Designing a helical minibinder against SEC13

The site on fungal (Dikarya) protein transport protein SEC13 posed a mixed chemical problem. Its strands and loops presented aromatic and aliphatic side chains alongside charged groups and polar backbone, so a binder had to cover greasy surface without stranding polar atoms. All structures and binding outcomes described here were computed, and none was measured.

Target sequence: MDHKIFHAHGIGVNSVSWAPSSQPGSLVSANAGGKEGGVRRFVTGGSDNLLRVWGWDQASLSYKVEGAPLQGHGDWVRDVAWSPTVLQKSYISSASQDKTVRIWTSSAASSPGQWESKVLQFEREVWRVSWSLSGNVLAVSGGDNKVSLWKENLRGEWECVKEIEE

Starting binder, 74 residues: SLEIYREIEEVEKKMIIVFLRYASEYGDLEEAEKEAEKLANEFLNKFKKNDPEKYKIYKKNFKEFMKGIKKAAQ

This is the structural model for those sequences.
């Protein structure tokens, strides 16, 4: 990335979100917090405009960045959220100063560490993203003092289904 | 129950943020580790007297977690 790899997120890690665990009882994060039982992953987003996905590596007993940084945002990443859904796809959402949300997907059946994104455009900077408990609704809030709710249709397109005034 | 595990994840999230910001700002991984571990210790205090078995388990897990993060930063 740059000359100071450790500092790639070093000017500002703004948000972290855990991936759901594939083990029954995934909420035992103390046991899965980088040791045995299951592969723990998390995503970070920062003021270098990037997201990074980290996974526990048993061979080195450490977290390692999985693949290349997730590129696409044109300004600071303010918030990240990993969807609690444990289906065939993994979903990460990111909110950015660049007035977009990106929804990143990776298929468990395809190559690990490959992410593609779909972009949601907003009028103002986006501050927060949050998934419903089931992972099927994305809530987005930003500088317009509104919360919008988004769902994926059968064609894989994201649609705003409701707006709520703050 | 489920609530305690959510609390642990929030502590771990904060530990990552504090460690990475501090290590970046000052370039001292040992000091960054100390700052991040203060968060774990604050959480652990409620178990120290009341549930020593959970205190031991959670303390060990936070130590292993922090080792993994620190190693990734090296």
């Amino acid at each position: 990335m740059d000359h100071k790899i450790f500092h790639a997120h070093g000017i500002g890690v703004n948000s972290v979100s855990w991936a759901p665990s594939s083990q029954p009882g995934s909420l035992v994060s103390a046991n899965a917090g980088g040791k045995e039982g299951g592969v723990r992953r998390f995503v970070t987003g920062g003021s270098d405009n990037l997201l990074r996905v980290w996974g526990w590596d048993q061979a080195s007993l450490s977290y390692k960045v999985e693949g290349a940084p997730l590129q696409g945002h044109g300004d600071w990443v303010r918030d990240v959220a990993w969807s609690p859904t444990v289906l065939q796809k993994s979903y990460i959402s990111s909110a950015s100063q660049d007035k977009t949300v990106r929804i990143w997907t990776s298929s468990a059946a395809s190559s690990p560490g490959q992410w593609e994104s779909k972009v949601l455009q907003f009028e103002r900077e986006v501050w927060r993203v949050s998934w419903s408990l089931s992972g099927n609704v994305l809530a987005v809030s930003g500088g317009d003092n509104k919360v919008s709710l988004w769902k994926e249709n059968l064609r894989g397109e994201w649609e705003c289904v409701k707006e709520i005034e703050e | 129950s489920l609530e305690i595990y959510r609390e642990i994840e929030e502590v771990e999230k904060k530990m990552i943020i504090v460690f990475l910001r501090y290590a970046s700002e000052y370039g001292d991984l040992e000091e960054a580790e100390k700052e991040a571990e203060k968060l774990a210790n604050e959480f652990l205090n409620k178990f120290k007297k009341n549930d020593p078995e959970k205190y031991k388990i959670y303390k060990k897990n936070f130590k292993e977690f922090m080792k993994g993060i620190k190693k990734a930063a090296q």

The binder initially engaged through helices 1 and 3. On helix 1, I16, I17 and L20 covered a patch formed by target F6, V13, V16 and F42, while E9 paired with target R40. On helix 3, F65, I69 and A72 gathered around target Y63. Each candidate was made from the best design so far, called the reference, and compared with it.

1. L to I at position 2 left the ranking essentially unchanged. Neither side chain made lasting contact with the target. The pose shifted, bringing binder E9 against target G25 and parting binder A73 from target F6, but the starting design remained the reference.

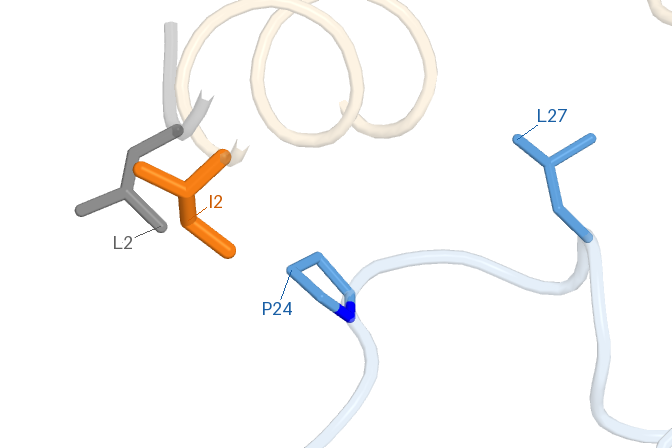
Binder L to I at position 2 with target P24 and L27, showing the old side chain in gray, the new in orange and target residues in blue. Only one of the repeated predictions is pictured each time, with dashes for its possible hydrogen bonds; some don't hold up in repeat predictions, and the text doesn't count them.

2. L to T at position 20 ranked lower and was dropped. The leucine had rested on target F6 and V13, whereas this candidate could not be placed reliably. A shorter, more polar side chain probably covered that nonpolar patch poorly.

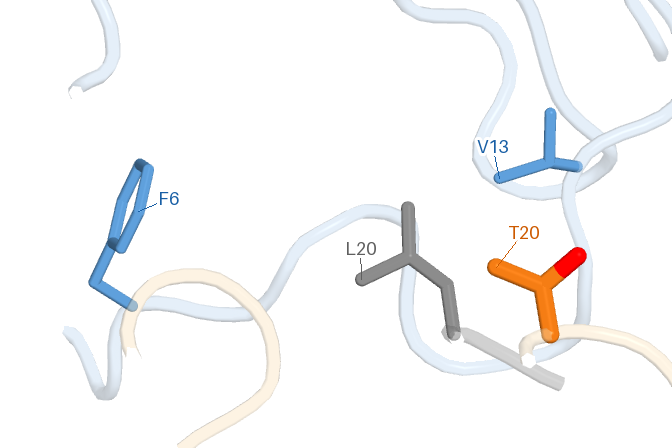
Binder L to T at position 20, with target F6 and V13.

3. With E to Q at position 9 and F to A at position 65, predicted affinity decreased, and neither was kept. Both original residues had touched target W18, with the glutamate also pairing with target R40 and the phenylalanine reaching target Y63. No dependable pose emerged, and the costs of losing the charge and the ring could not be separated.

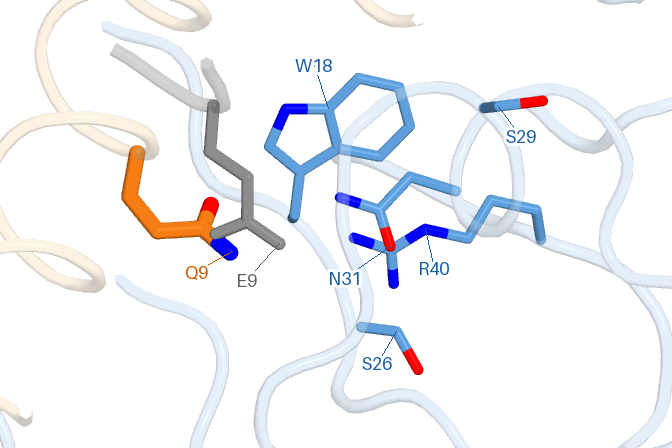
Binder E to Q at position 9, with target residues including W18 and R40.

4. G to T at position 68 was expected to reduce affinity and was discarded. The glycine had shared a main-chain hydrogen bond with target Y63. A branched side chain may have obstructed so close an approach, although the candidate's placement was too uncertain to tell.

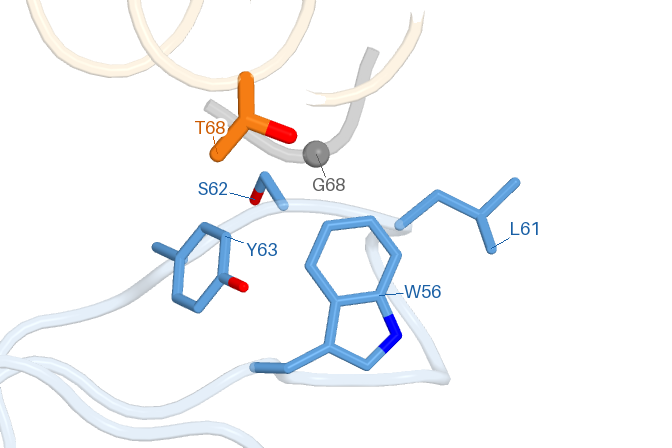
Binder G to T at position 68, with target W56, L61, S62 and Y63.

5. S to Q at position 24, with N to H at position 61, ranked far higher and became the reference. The glutamine preserved serine's hydrogen bond to the backbone of target G10. Where the asparagine had only grazed target A30, histidine lay against both L27 and A30, plausibly because its ring offered a broader surface. The pose also shifted: binder E12 gained a salt bridge to target R40, and binder Y58 and E64 reached target L27 and N31, respectively, while some contacts with target N14 and Y63 disappeared. Neither mutation could be credited alone.

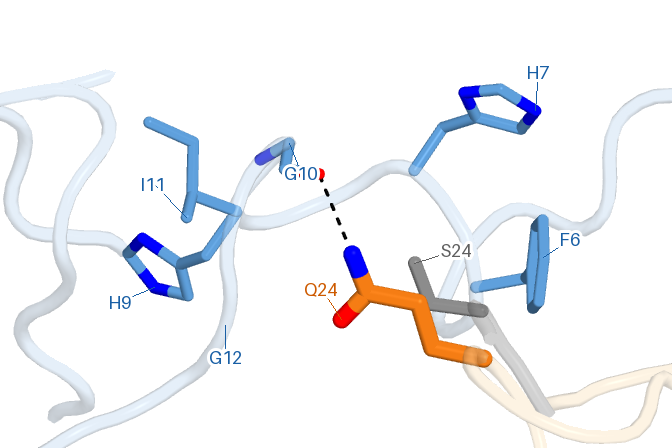
Binder S to Q at position 24, with target F6, H7 and H9 through G12.

6. E to L at position 12 and L to N at position 20 decreased predicted affinity sharply, so the reference stood. The glutamate had engaged target W18 and R40, and the leucine target V13. The candidate had no trustworthy pose. Removing a salt bridge, putting an amide on nonpolar surface, or both could have been responsible.

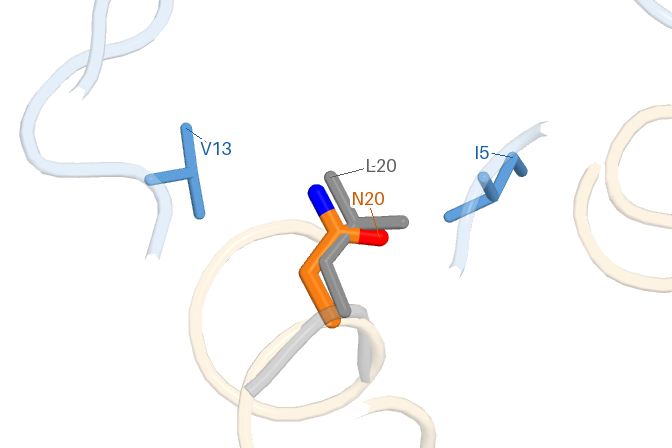
Binder L to N at position 20, overlaid on the earlier design's pose, with target I5 and V13.

7. L to F at position 20 improved the modelled interface and was carried forward. Phenylalanine kept the contact with target V13 and added A8, suggesting that a larger hydrophobe filled the space better. Binder F65 and G68 regained contact with target Y63, although helix 3 gave up interactions with target A30 and N31.

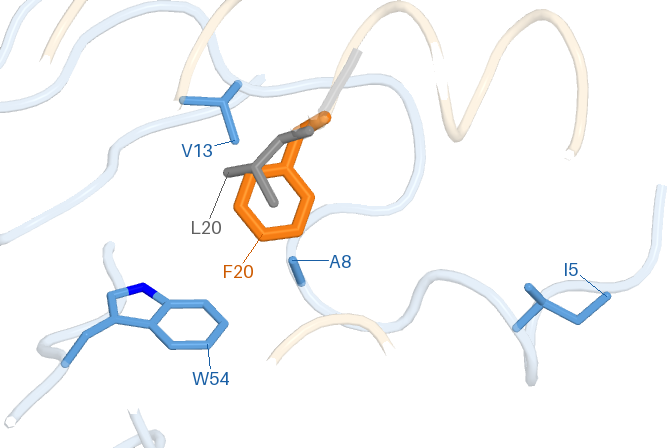
Binder L to F at position 20, with target I5, A8, V13 and W54.

8. I to E at position 17 ranked much lower and was rejected. Isoleucine had sat against target V16, and with glutamate no convincing arrangement was found. The likely penalty was stripping water from a carboxylate beside a side chain unable to compensate its charge.

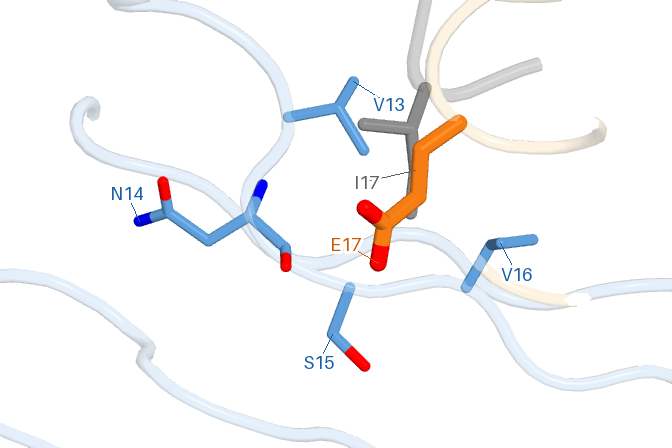
Binder I to E at position 17, with target V13 through V16.

9. Y to M at position 5 and E to Q at position 9 left predicted affinity about level, and the reference was retained. Binder position 5 exchanged target G25 for P24, while Q9 stayed on target W18 without the salt bridge to R40. That bridge therefore seemed dispensable here, unless the methionine or a new contact between binder Q24 and target F6 offset its loss.

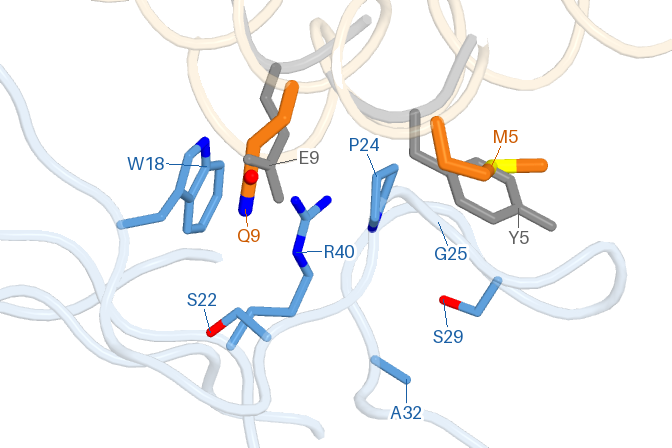
Binder Y to M at position 5 and E to Q at position 9, with target residues including W18, P24, G25 and R40.

10. The candidate with Q to T at position 24 and G to S at position 68 ranked lower and was set aside. Glutamine had bonded to the backbone of target G10 and leaned on I11, but threonine merely brushed that loop. Serine met target W56 and S62 in place of glycine's main-chain bond to Y63. Shorter reach at one site or crowding at the other may have mattered.

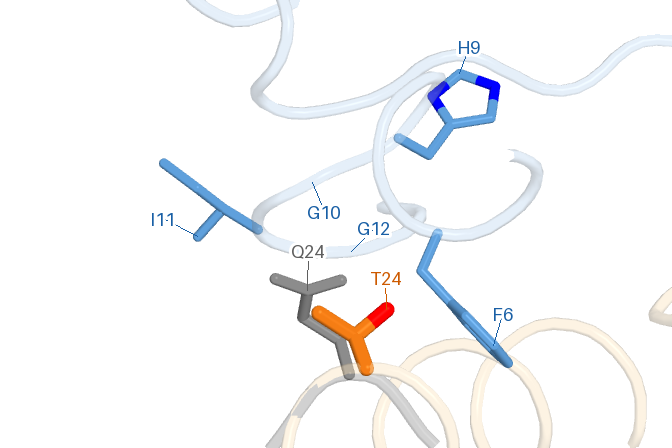
Binder Q to T at position 24, with target F6 and H9 through G12.

11. M to V at position 15 and A to S at position 72 were together expected to enhance affinity, giving a new reference. Neither residue at position 15 engaged the target consistently. Alanine had touched target W54 and Y63; serine stayed against Y63 and hydrogen-bonded to its backbone. As the pose moved, binder I16, F20 and H61 picked up target W18, W54 and A30, respectively, while several contacts lapsed, including binder Q24's bond to target G10. Serine's new bond was an attractive explanation, but an indirect effect of valine remained possible.

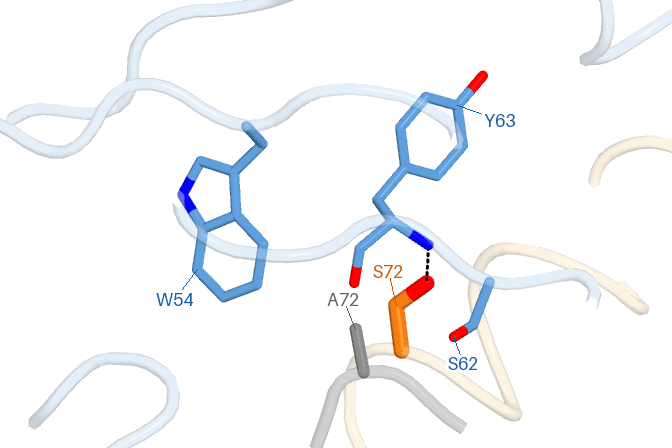
Binder A to S at position 72, with target W54, S62 and Y63.

12. I to V at position 69 made no appreciable difference to the ranking and was not adopted. Isoleucine had nestled against target Y63, which valine scarcely reached, so that packing apparently contributed little.

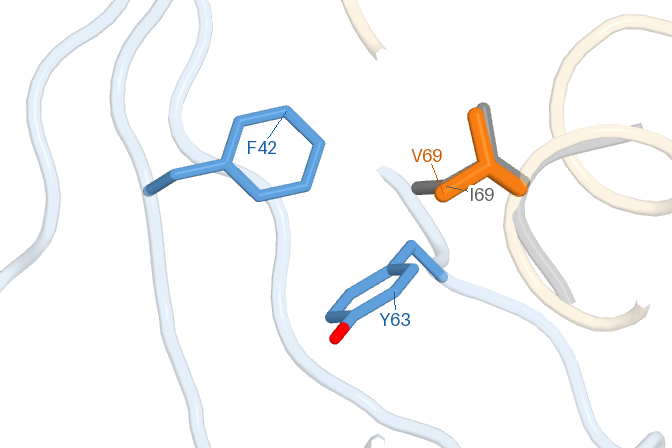
Binder I to V at position 69, with target F42 and Y63.

13. After R to K at position 6, predicted affinity held roughly steady and the reference stayed. Both cationic side chains only skimmed target L133, consistent with a peripheral role. Binder H61 lost contact with target L27 at no evident cost.

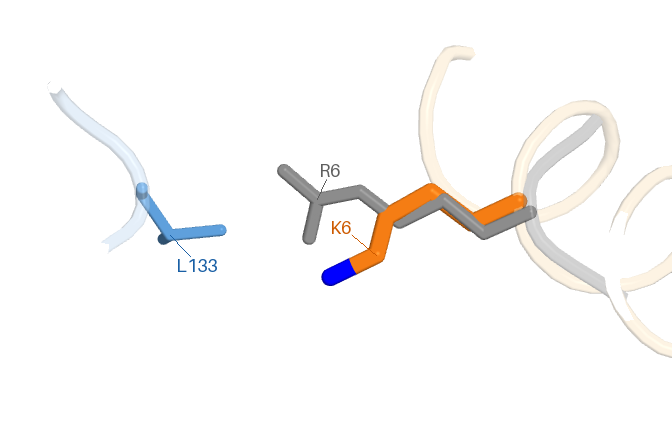
Binder R to K at position 6, with target L133.

14. With F to V at position 20, the modelled interface deteriorated, and phenylalanine was kept. The ring had spanned target V13, F42, T44 and W54, whereas valine reached only F6 and V13. New contacts from binder Q24 and K71 did not make up the difference, suggesting that this position needed bulk as well as hydrophobicity.

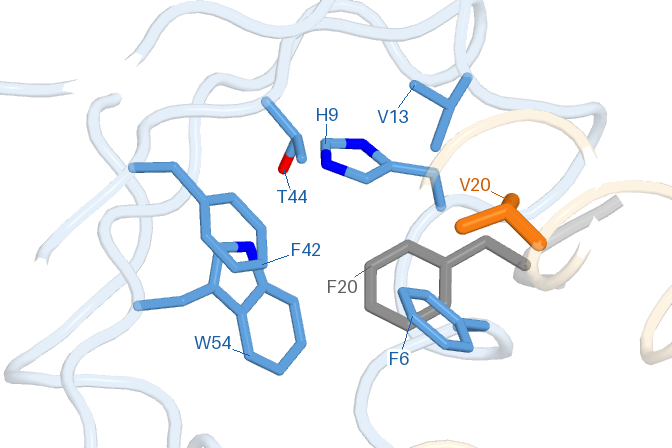
Binder F to V at position 20, with target residues including F6, V13, F42, T44 and W54.

15. E to R at position 9, combined with H to N at position 61, ranked far lower and was abandoned. Arginine lost glutamate's hold on target W18 and R40, perhaps through repulsion by the latter. In a shifted pose, asparagine kept target L27 but traded A30 for packing and a backbone hydrogen bond at S29. The charge reversal was a plausible culprit, though it was not tested alone.

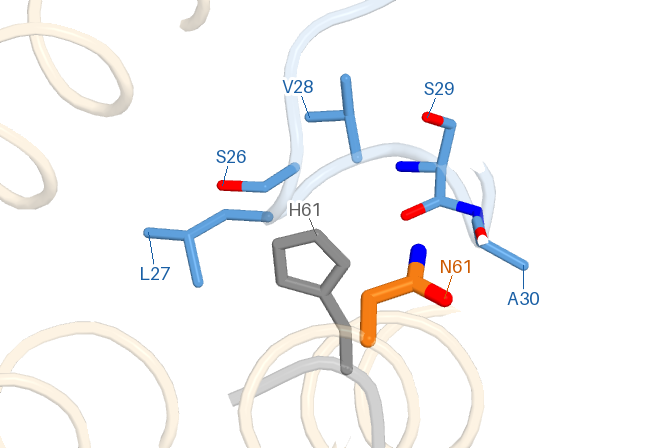
Binder H to N at position 61, with target S26 through A30.

16. F to Y at position 20 and R to G at position 21 were expected to reduce affinity greatly, and neither was retained. Tyrosine kept target V13 and W54 but lost F42 and T44, while glycine forfeited arginine's hydrogen bond to the backbone of target V13. A poorly accommodated hydroxyl, the missing bond or a helix loosened by glycine could each have contributed.

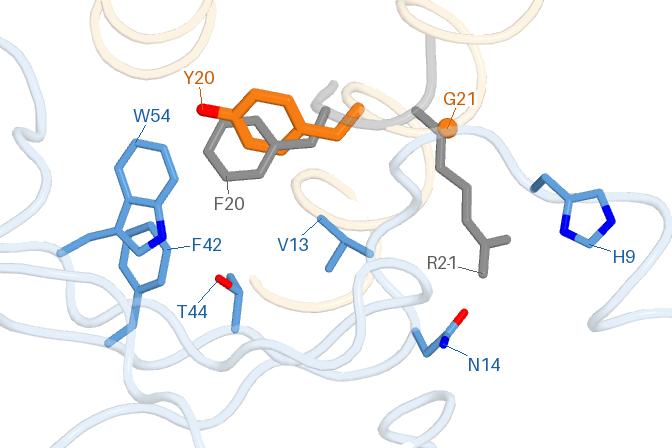
Binder F to Y at position 20 and R to G at position 21, with target residues including V13, F42, T44 and W54.

The best design was candidate 11, which had accumulated V15, F20, Q24, H61 and S72. It ranked far higher than the start, and its interface was predicted with confidence.

Final sequence: SLEIYREIEEVEKKVIIVFFRYAQEYGDLEEAEKEAEKLANEFLNKFKKNDPEKYKIYKKHFKEFMKGIKKSAQ

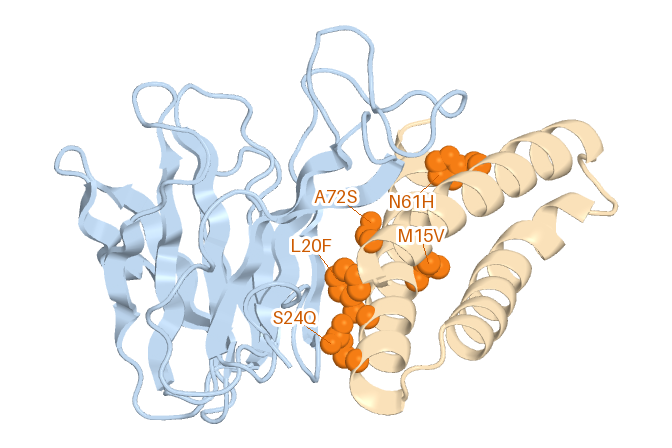
The final complex, with the target in pale blue, the binder in pale orange and side chains that differ from the start as orange spheres.

Overall, the predictions favored a hydrophobic center on helix 1, with binder I16 and I17 over target V16 and a large nonpolar residue at position 20 against target V13, F42, T44 and W54. Phenylalanine was the best tried there. Around this center, binder E9 and E12 met target W18 and R40, though a neutral amide seemed tolerable at position 9, and binder R21 bonded to the backbone of target V13. The models also favored binder Q24 beside target G10, binder H61 on target L27 and A30, and a small hydrogen-bonding residue at position 72 beside target Y63, each supported only by paired mutations.

The clearest things to avoid in the binder were a small side chain at position 20, a carboxylate at 17 and threonine in place of glycine at 68. Paired mutations also cautioned, less conclusively, against a positive charge at 9, added polarity at 20, and removing E12, R21 or the ring of F65.